# Minibinder design against YbeY

The target was the bacterial endoribonuclease YbeY.

Target sequence: MEIQIQFRRRTPGLSAAKIRRKAAALLDALGCPSKELSILFTDDGHIAKLNGIYRKKEGPTNVLAFPQGSPDDLFTDMLGDVVISVDTAGREAESLGEPFEITIQRLMIHGLLHLLGYDHERSGEAAEEMEKEERRLLAMIREDN

Starting binder sequence: MSEIERNEREIVEAAAKGLRGFVERLKRRGLTVSEFARREGMSLEDVAEELLRRAVHRFIVPTAEPSPLTAESRNRAFRRVLRLVKENA

Predicted structure:
């Protein structure tokens, strides 16, 4: 299992070691212990460019997921990239009255589930299933500091 | 070295790494690249194209550079990746 954690800018509230450990726990819980994952923490400017390139939308967003291939793909063990704007996440955490680290964990889980094919916009049942899984996984990793 | 030339080198290196992992995964399943390609209805050129496409995609995400290669540099990268694929077929 190889989990790449990158920061495009200094983010004092986050530990790469903690994030890697929590991401590994998520992959184990999702039945993907041998898969690779990349998590990129970036700013609004960078994620807005990606949002324009891949989603054809203007402006930043909190998280984007970029699948590399299917889970059974023989070309690669890489699930893909999860890209998180720490700027947007910071505003979201403040708005919700939620610790920044918890907001980051929620966004990591959300991005990872998208890499695995969950799609909350397909139907109400898909959204409920994804939300249930997000709650389960968040509860699991919140206790593991 | 120009930015395009640097990108080309990095993307070819990423594709080469992808090929090594691909060959290893196939070997564990008792398959060569040629046998995989035949089963999937792919030419070796198709295999090289897929490896290159994935390497370009992985390059774009951290850089946000939508056009890291020119048509010419992409053709050079493709030929280099195809050579590696044939050597490992």

All structures and binding effects described here were computed, and none has been tested by experiment.

## 1. Val61 to Ser

Changing binder Val61 to Ser was predicted to be severely damaging relative to the starting design, which served as the reference. From helix 3, the valine had rested against target Phe66 and Asp81 while its backbone hydrogen-bonded to target His46. The mutant could not be placed reliably on YbeY. Serine is smaller and polar, so it probably left a hydrophobic site underfilled.

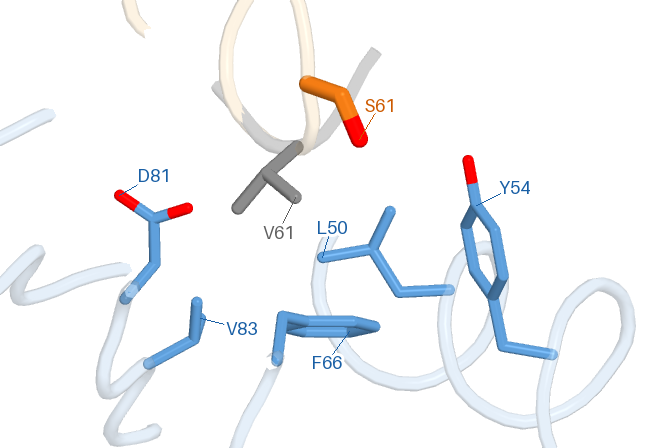
Val61 to Ser near target Leu50, Tyr54, Phe66, Asp81 and Val83, with the old side chain gray, the new one orange and target residues blue. In every panel, a dashed line is a polar contact in that particular model; the text counts only contacts that most of the models share.

## 2. Val47 to Gly

The Val47 to Gly mutant scored far below the reference, with no dependable binding geometry. This helix 3 valine had only grazed target Phe75, too little to explain the drop. Glycine may instead have destabilized the helix or the binder's own packing.

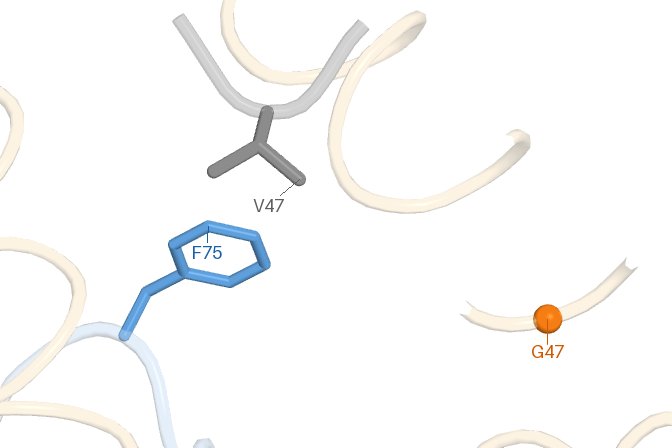
Val47 to Gly beside target Phe75, with the mutant overlaid on the earlier pose.

## 3. Arg29 to His, Glu50 to Tyr, His57 to Leu, Arg58 to Thr

With these four substitutions, the modelled interface deteriorated sharply and its arrangement became uncertain. In the reference, binder Arg29 had lain against target Leu74, Glu50 against target Phe75, and His57 against target Tyr54 and Phe66. Binder Arg58 had contacted target Gln68 and Met78 and formed a salt bridge with target Asp81. Threonine cannot supply that charge, but no single substitution could be blamed.

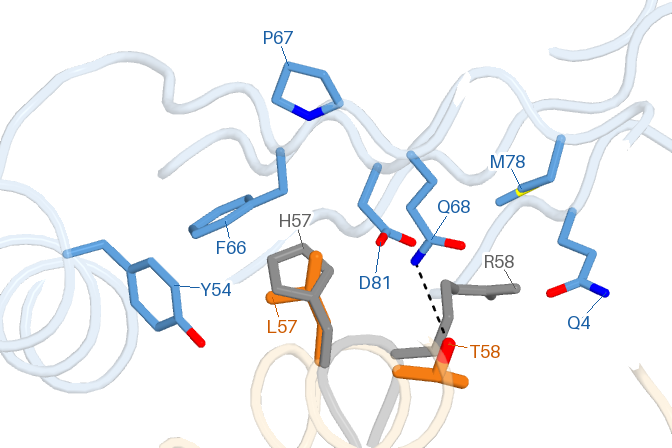
His57 to Leu and Arg58 to Thr near target Tyr54, Phe66, Gln68, Met78 and Asp81.

## 4. Arg25 to Lys, Glu50 to Met, Arg58 to Lys, Val61 to Phe

This combination was predicted to be very harmful, and no convincing complex emerged. Arg25, in binder helix 1, had hydrogen-bonded to the backbone of target Leu74 and Phe75 and paired with target Asp77. Lysine at 25 and 58 kept the charge but lacked arginine's broad hydrogen-bonding group. Phenylalanine may also have crowded position 61, while Met50 altered a neighbor of target Phe75. These effects were not separated.

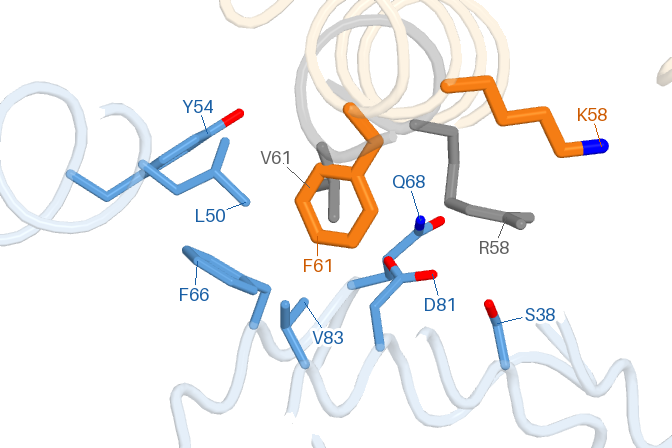
Val61 to Phe and Arg58 to Lys near target Ser38, Phe66, Gln68 and Asp81.

## 5. Phe36 to Leu

Phe36 to Leu, in binder helix 2, was predicted to be tolerated, scoring about level with the reference. Phenylalanine had covered target Leu74 and Phe75, whereas leucine reached only Leu74. Binder Val47 moved against Phe75 and binder His57 gained a hydrogen bond to target Tyr54, perhaps offsetting losses at binder Arg25, Arg29 and Arg54. The substitution was not kept.

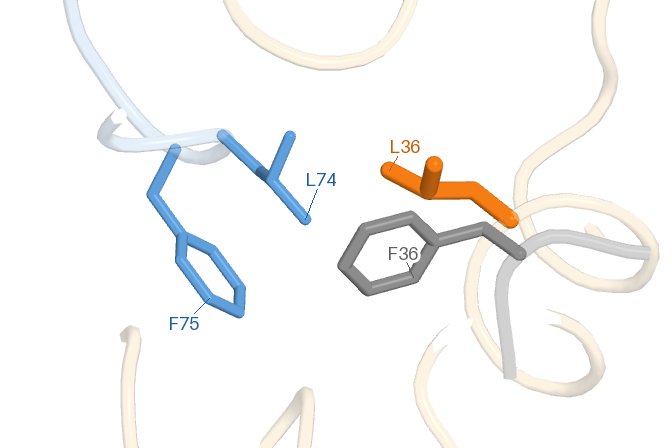
Phe36 to Leu beside target Leu74 and Phe75.

## 6. Leu26 to Phe, Arg58 to Val, Ile60 to Tyr, Val61 to Ala

This mutant scored far below the reference and had no trustworthy placement. Binder Leu26 had been at the fringe of target Leu74, and binder Ile60 had leaned on target Tyr54. Both were enlarged, while position 58 lost the charge that paired with target Asp81 and position 61 lost bulk beside target Phe66. Any of these could have contributed.

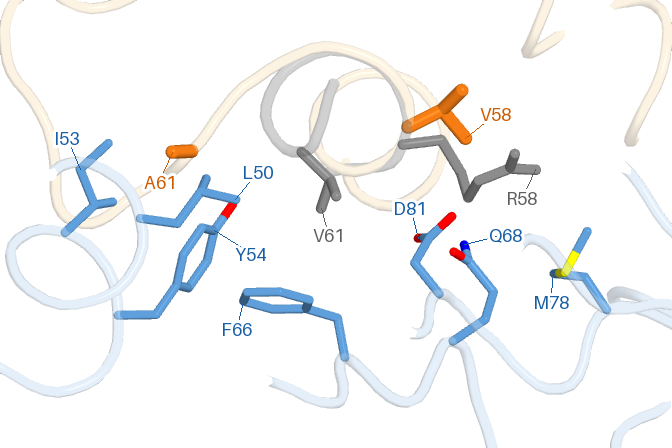
Val61 to Ala and Arg58 to Val near target Phe66, Gln68, Met78 and Asp81, with the mutant overlaid on the earlier pose.

## 7. Leu26 to Arg

The Leu26 to Arg mutant was predicted to bind more weakly. Where the helix 1 leucine had merely brushed target Leu74, arginine hydrogen-bonded to that residue's backbone, but binder Arg29 lost its contact with Leu74. The new bond evidently did not pay for the change, possibly because a third arginine beside Arg25 and Arg29 concentrated too much positive charge.

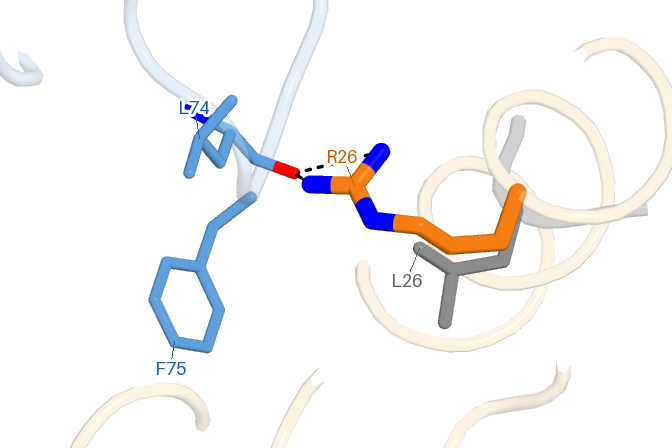
Leu26 to Arg beside target Leu74 and Phe75.

## 8. Arg25 to Trp

Replacing Arg25 with Trp was predicted to be harmful. Tryptophan still touched target Leu74 and hydrogen-bonded to target Asp77, but the salt bridge and both bonds to the target backbone were gone. Binder Phe22 and Arg29 also came away from Leu74. This target loop appeared to favor a flexible, charged donor of several hydrogen bonds over a rigid ring.

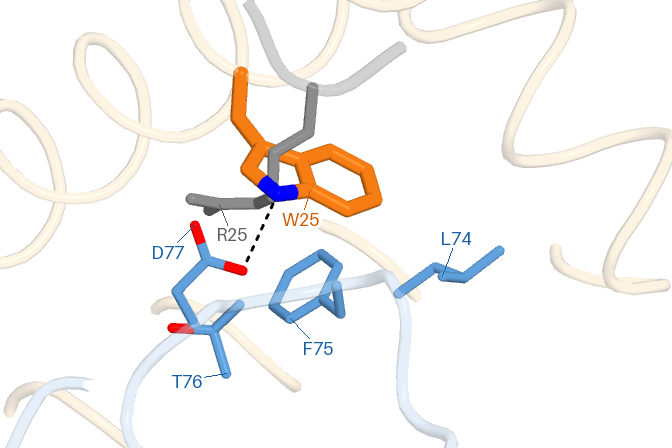
Arg25 to Trp against target Leu74, Phe75, Thr76 and Asp77.

## 9. Pro62 to Glu, Glu65 to Ile

The modelled interface improved with Pro62 to Glu and Glu65 to Ile, and this mutant became the reference. At the end of binder helix 3, Pro62 had made backbone hydrogen bonds to target Arg8 and His46, and Glu62 kept only the first. Loop position 65 had no lasting target contact before or after. Binder Ala64 gained packing against target His46, while binder Arg54 lost its bond to target Gln68. Removing proline may have let the adjoining loop settle, though the contacts offered no clear explanation.

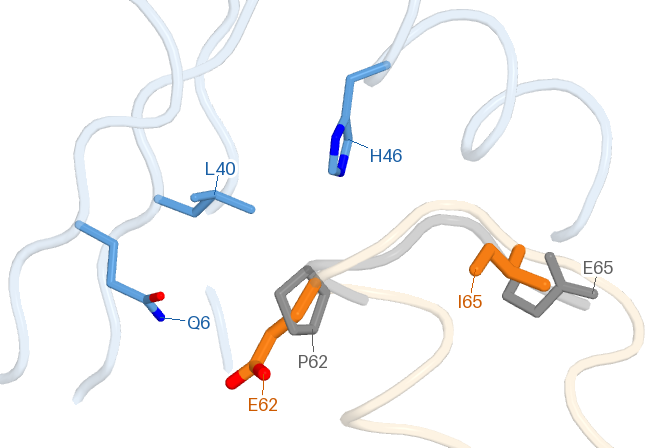
Pro62 to Glu and Glu65 to Ile, shown with target Gln6, Leu40 and His46.

## 10. Gly18 to Val, Met42 to Tyr

Together, Gly18 to Val and Met42 to Tyr scored below the reference. Val18, in binder helix 1, packed against target Phe75, which glycine had hardly reached. Loop residue Tyr42 traded methionine's contact with Phe75 for one with target Leu74 and a hydrogen bond to the backbone of target Asp72. However, binder Arg25 lost both bonds to the target backbone, and binder Glu50 approached the like-charged target Asp73. Those costs probably outweighed the gains.

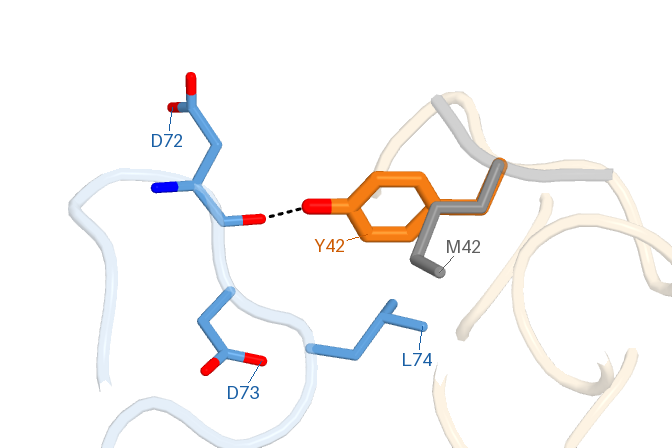
Met42 to Tyr near target Asp72, Asp73 and Leu74, with the earlier binder overlaid on the new pose.

## 11. Glu62 to Leu

Glu62 to Leu was predicted to be advantageous and was carried into the reference. The backbone bond to target Arg8 was absent from this model, and leucine lightly touched target Gln6, Arg8, Ser38, Leu40, His46 and Asp81. Binder Arg58 gained contact with target Met78, while binder His57 left target Phe66. An uncharged side chain may have suited a partly hydrophobic site next to the acidic Asp81.

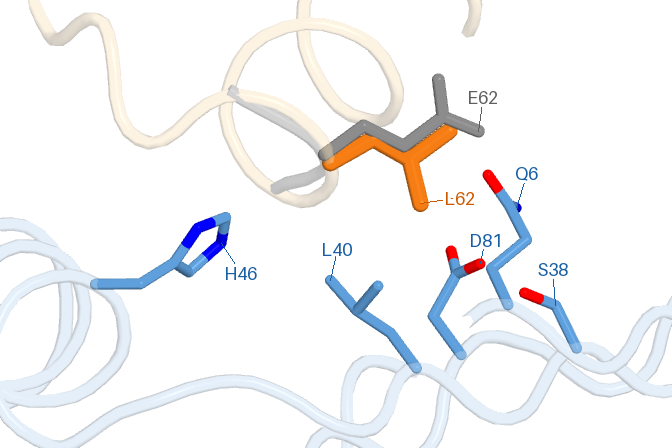
Glu62 to Leu among target Gln6, Ser38, Leu40, His46 and Asp81.

## 12. Val61 to Ala

The Val61 to Ala mutant was predicted to bind much more weakly. Alanine still met target Phe66 but no longer reached target Asp81, and the backbone bond to target His46 passed to binder Leu62. Binder His57 lost a hydrogen bond to target Tyr54, and binder Arg58 left target Met78. Since alanine, like serine, fared badly, position 61 seemed to need volume as well as nonpolar character.

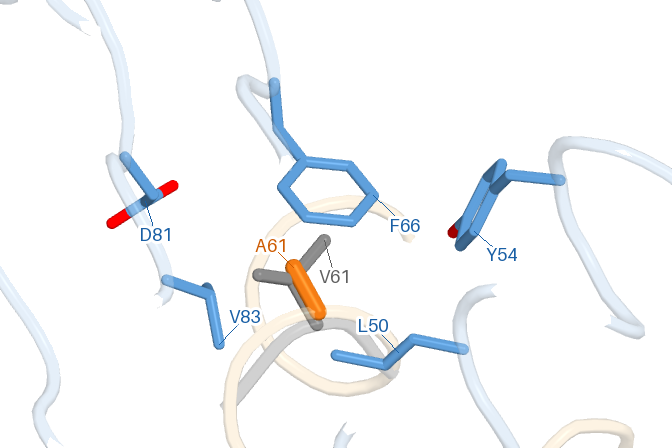
Val61 to Ala near target Leu50, Tyr54, Phe66, Asp81 and Val83.

## 13. Gly18 to Leu, Val61 to Ile, Pro66 to Ala, Thr70 to Asn

These four substitutions were predicted to be helpful, and all entered the reference. Binder Ile61 preserved valine's contacts with target His46, Phe66 and Asp81. Binder Leu18 only skimmed target Phe75, Ala66 stayed against target Ile53 as proline had, and Asn70, like threonine, made no persistent target contact. Binder His57 switched its hydrogen bond from target Tyr54 to Gln68. Fuller packing by isoleucine or a steadier helix 1 without glycine could explain the gain, but neither was isolated.

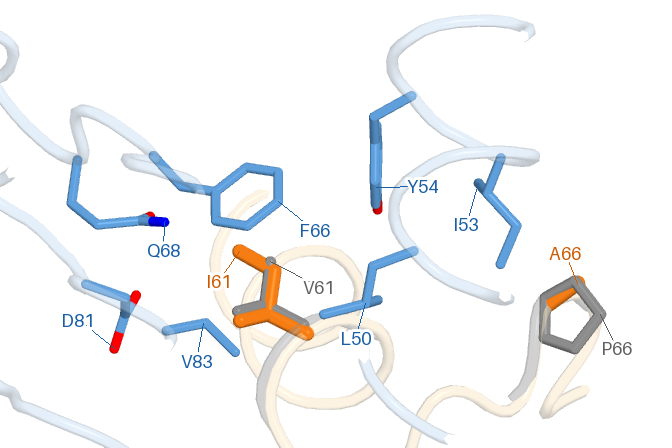
Val61 to Ile and Pro66 to Ala near target Leu50, Ile53, Tyr54, Phe66 and Asp81.

## 14. Glu49 to Arg, Arg54 to Lys, His57 to Tyr, Leu62 to Arg

The modelled interface deteriorated with this set of helix 3 substitutions. Binder position 49 remained out of steady contact, and Lys54 reproduced arginine's interactions with target Gln68, Asp73 and Phe75. Binder Tyr57 stayed on target Tyr54 but hydrogen-bonded to the backbone of target Pro67 instead of to Gln68. At binder position 62, arginine kept the backbone bond to target Arg8 that leucine made in the current reference and added one to target His46. Binder Arg58 left target Met78, but overall the contacts did not explain the decline.

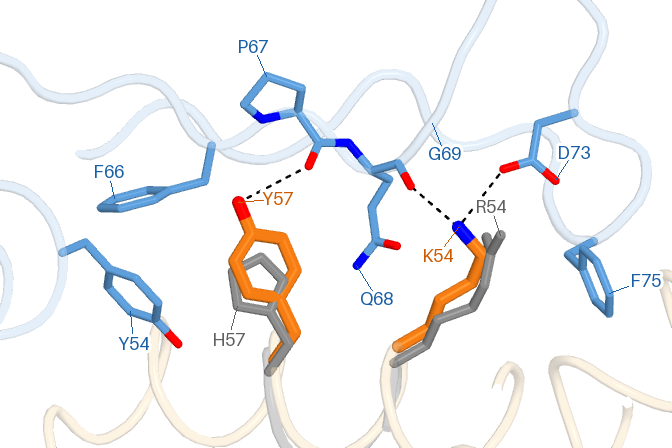
Arg54 to Lys and His57 to Tyr near target Tyr54, Pro67, Gln68, Asp73 and Phe75.

## 15. Ile60 to Tyr

Ile60 to Tyr was predicted to be damaging. Isoleucine had packed against target Tyr54 alone, whereas tyrosine also reached target Leu50 and Ile53, and binder Lys17 gained a salt bridge to target Glu2. Yet binder His57 and Leu62 lost their hydrogen bonds to target Gln68 and Arg8, and binder Ala66 lifted off Ile53. The larger ring may have pushed its neighbors out of position.

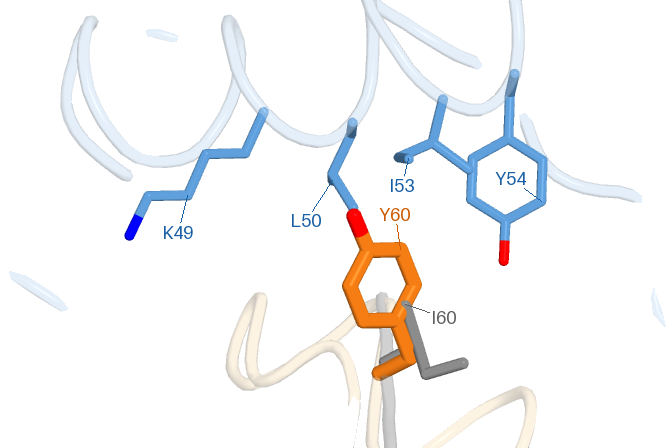
Ile60 to Tyr against target Lys49, Leu50, Ile53 and Tyr54.

## 16. Arg54 to Val, Ala66 to Gln

The mutant carrying Arg54 to Val and Ala66 to Gln scored far below the reference. Binder Val54 still touched target Phe75 but lost the salt bridge to target Asp73 and the bond to the backbone of target Gln68. Binder Arg25 also lost its bonds to the target backbone, though it gained a salt bridge to target Glu36. Because binder Gln66 kept the contact with target Ile53, position 54 was the likelier cause, although it was not changed alone.

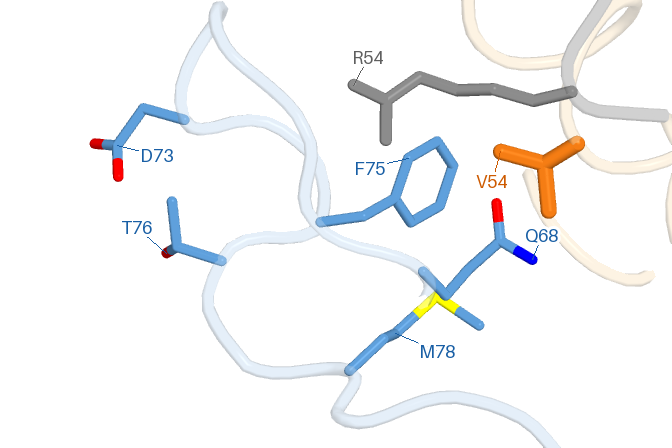
Arg54 to Val near target Gln68, Asp73, Phe75, Thr76 and Met78.

## The resulting design

Mutant 13 was the best overall, with a confidently modelled interface that scored far above the start. It differed from the starting binder at Leu18, Ile61, Leu62, Ile65, Ala66 and Asn70.

Final binder sequence: MSEIERNEREIVEAAAKLLRGFVERLKRRGLTVSEFARREGMSLEDVAEELLRRAVHRFIILTAIASPLNAESRNRAFRRVLRLVKENA

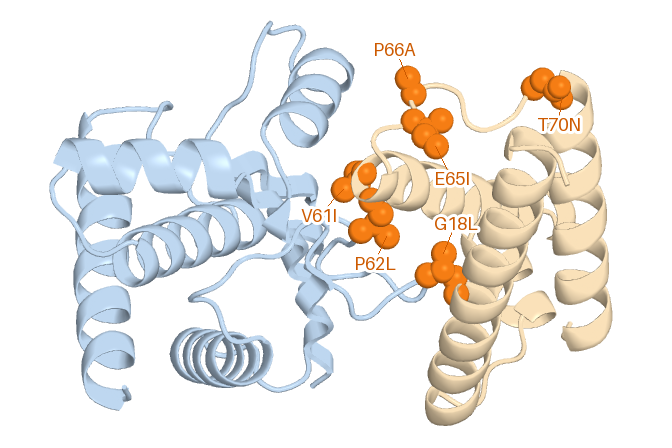
The final complex, with the target pale blue, the binder pale orange and side chains that differ from the start as orange spheres.

## What the predictions favored for YbeY

The models favored hydrophobic cover for target Leu74 and Phe75, supplied chiefly by binder Phe22, Phe36 and Leu51, with leucine tolerated at 36. Binder Arg25, Arg54 and Arg58 paired with target Asp77, Asp73 and Asp81, respectively. Arg25 and Arg54 also held the target backbone, suggesting a preference for long, positively charged hydrogen-bond donors.

Near target Phe66, binder position 61 did best with a branched aliphatic residue, valine or isoleucine. Isoleucine was preferred to tyrosine at binder position 60, against target Tyr54, and leucine to glutamate at 62. Binder His57 bridged target Tyr54 and Gln68, while Ala64 and Ala66 lay along the target helix from His46 to Ile53.

The predictions argued against serine or alanine at binder position 61, glycine at 47, tryptophan at 25 and arginine at 26, and against added contacts that came at the expense of existing hydrogen bonds and salt bridges.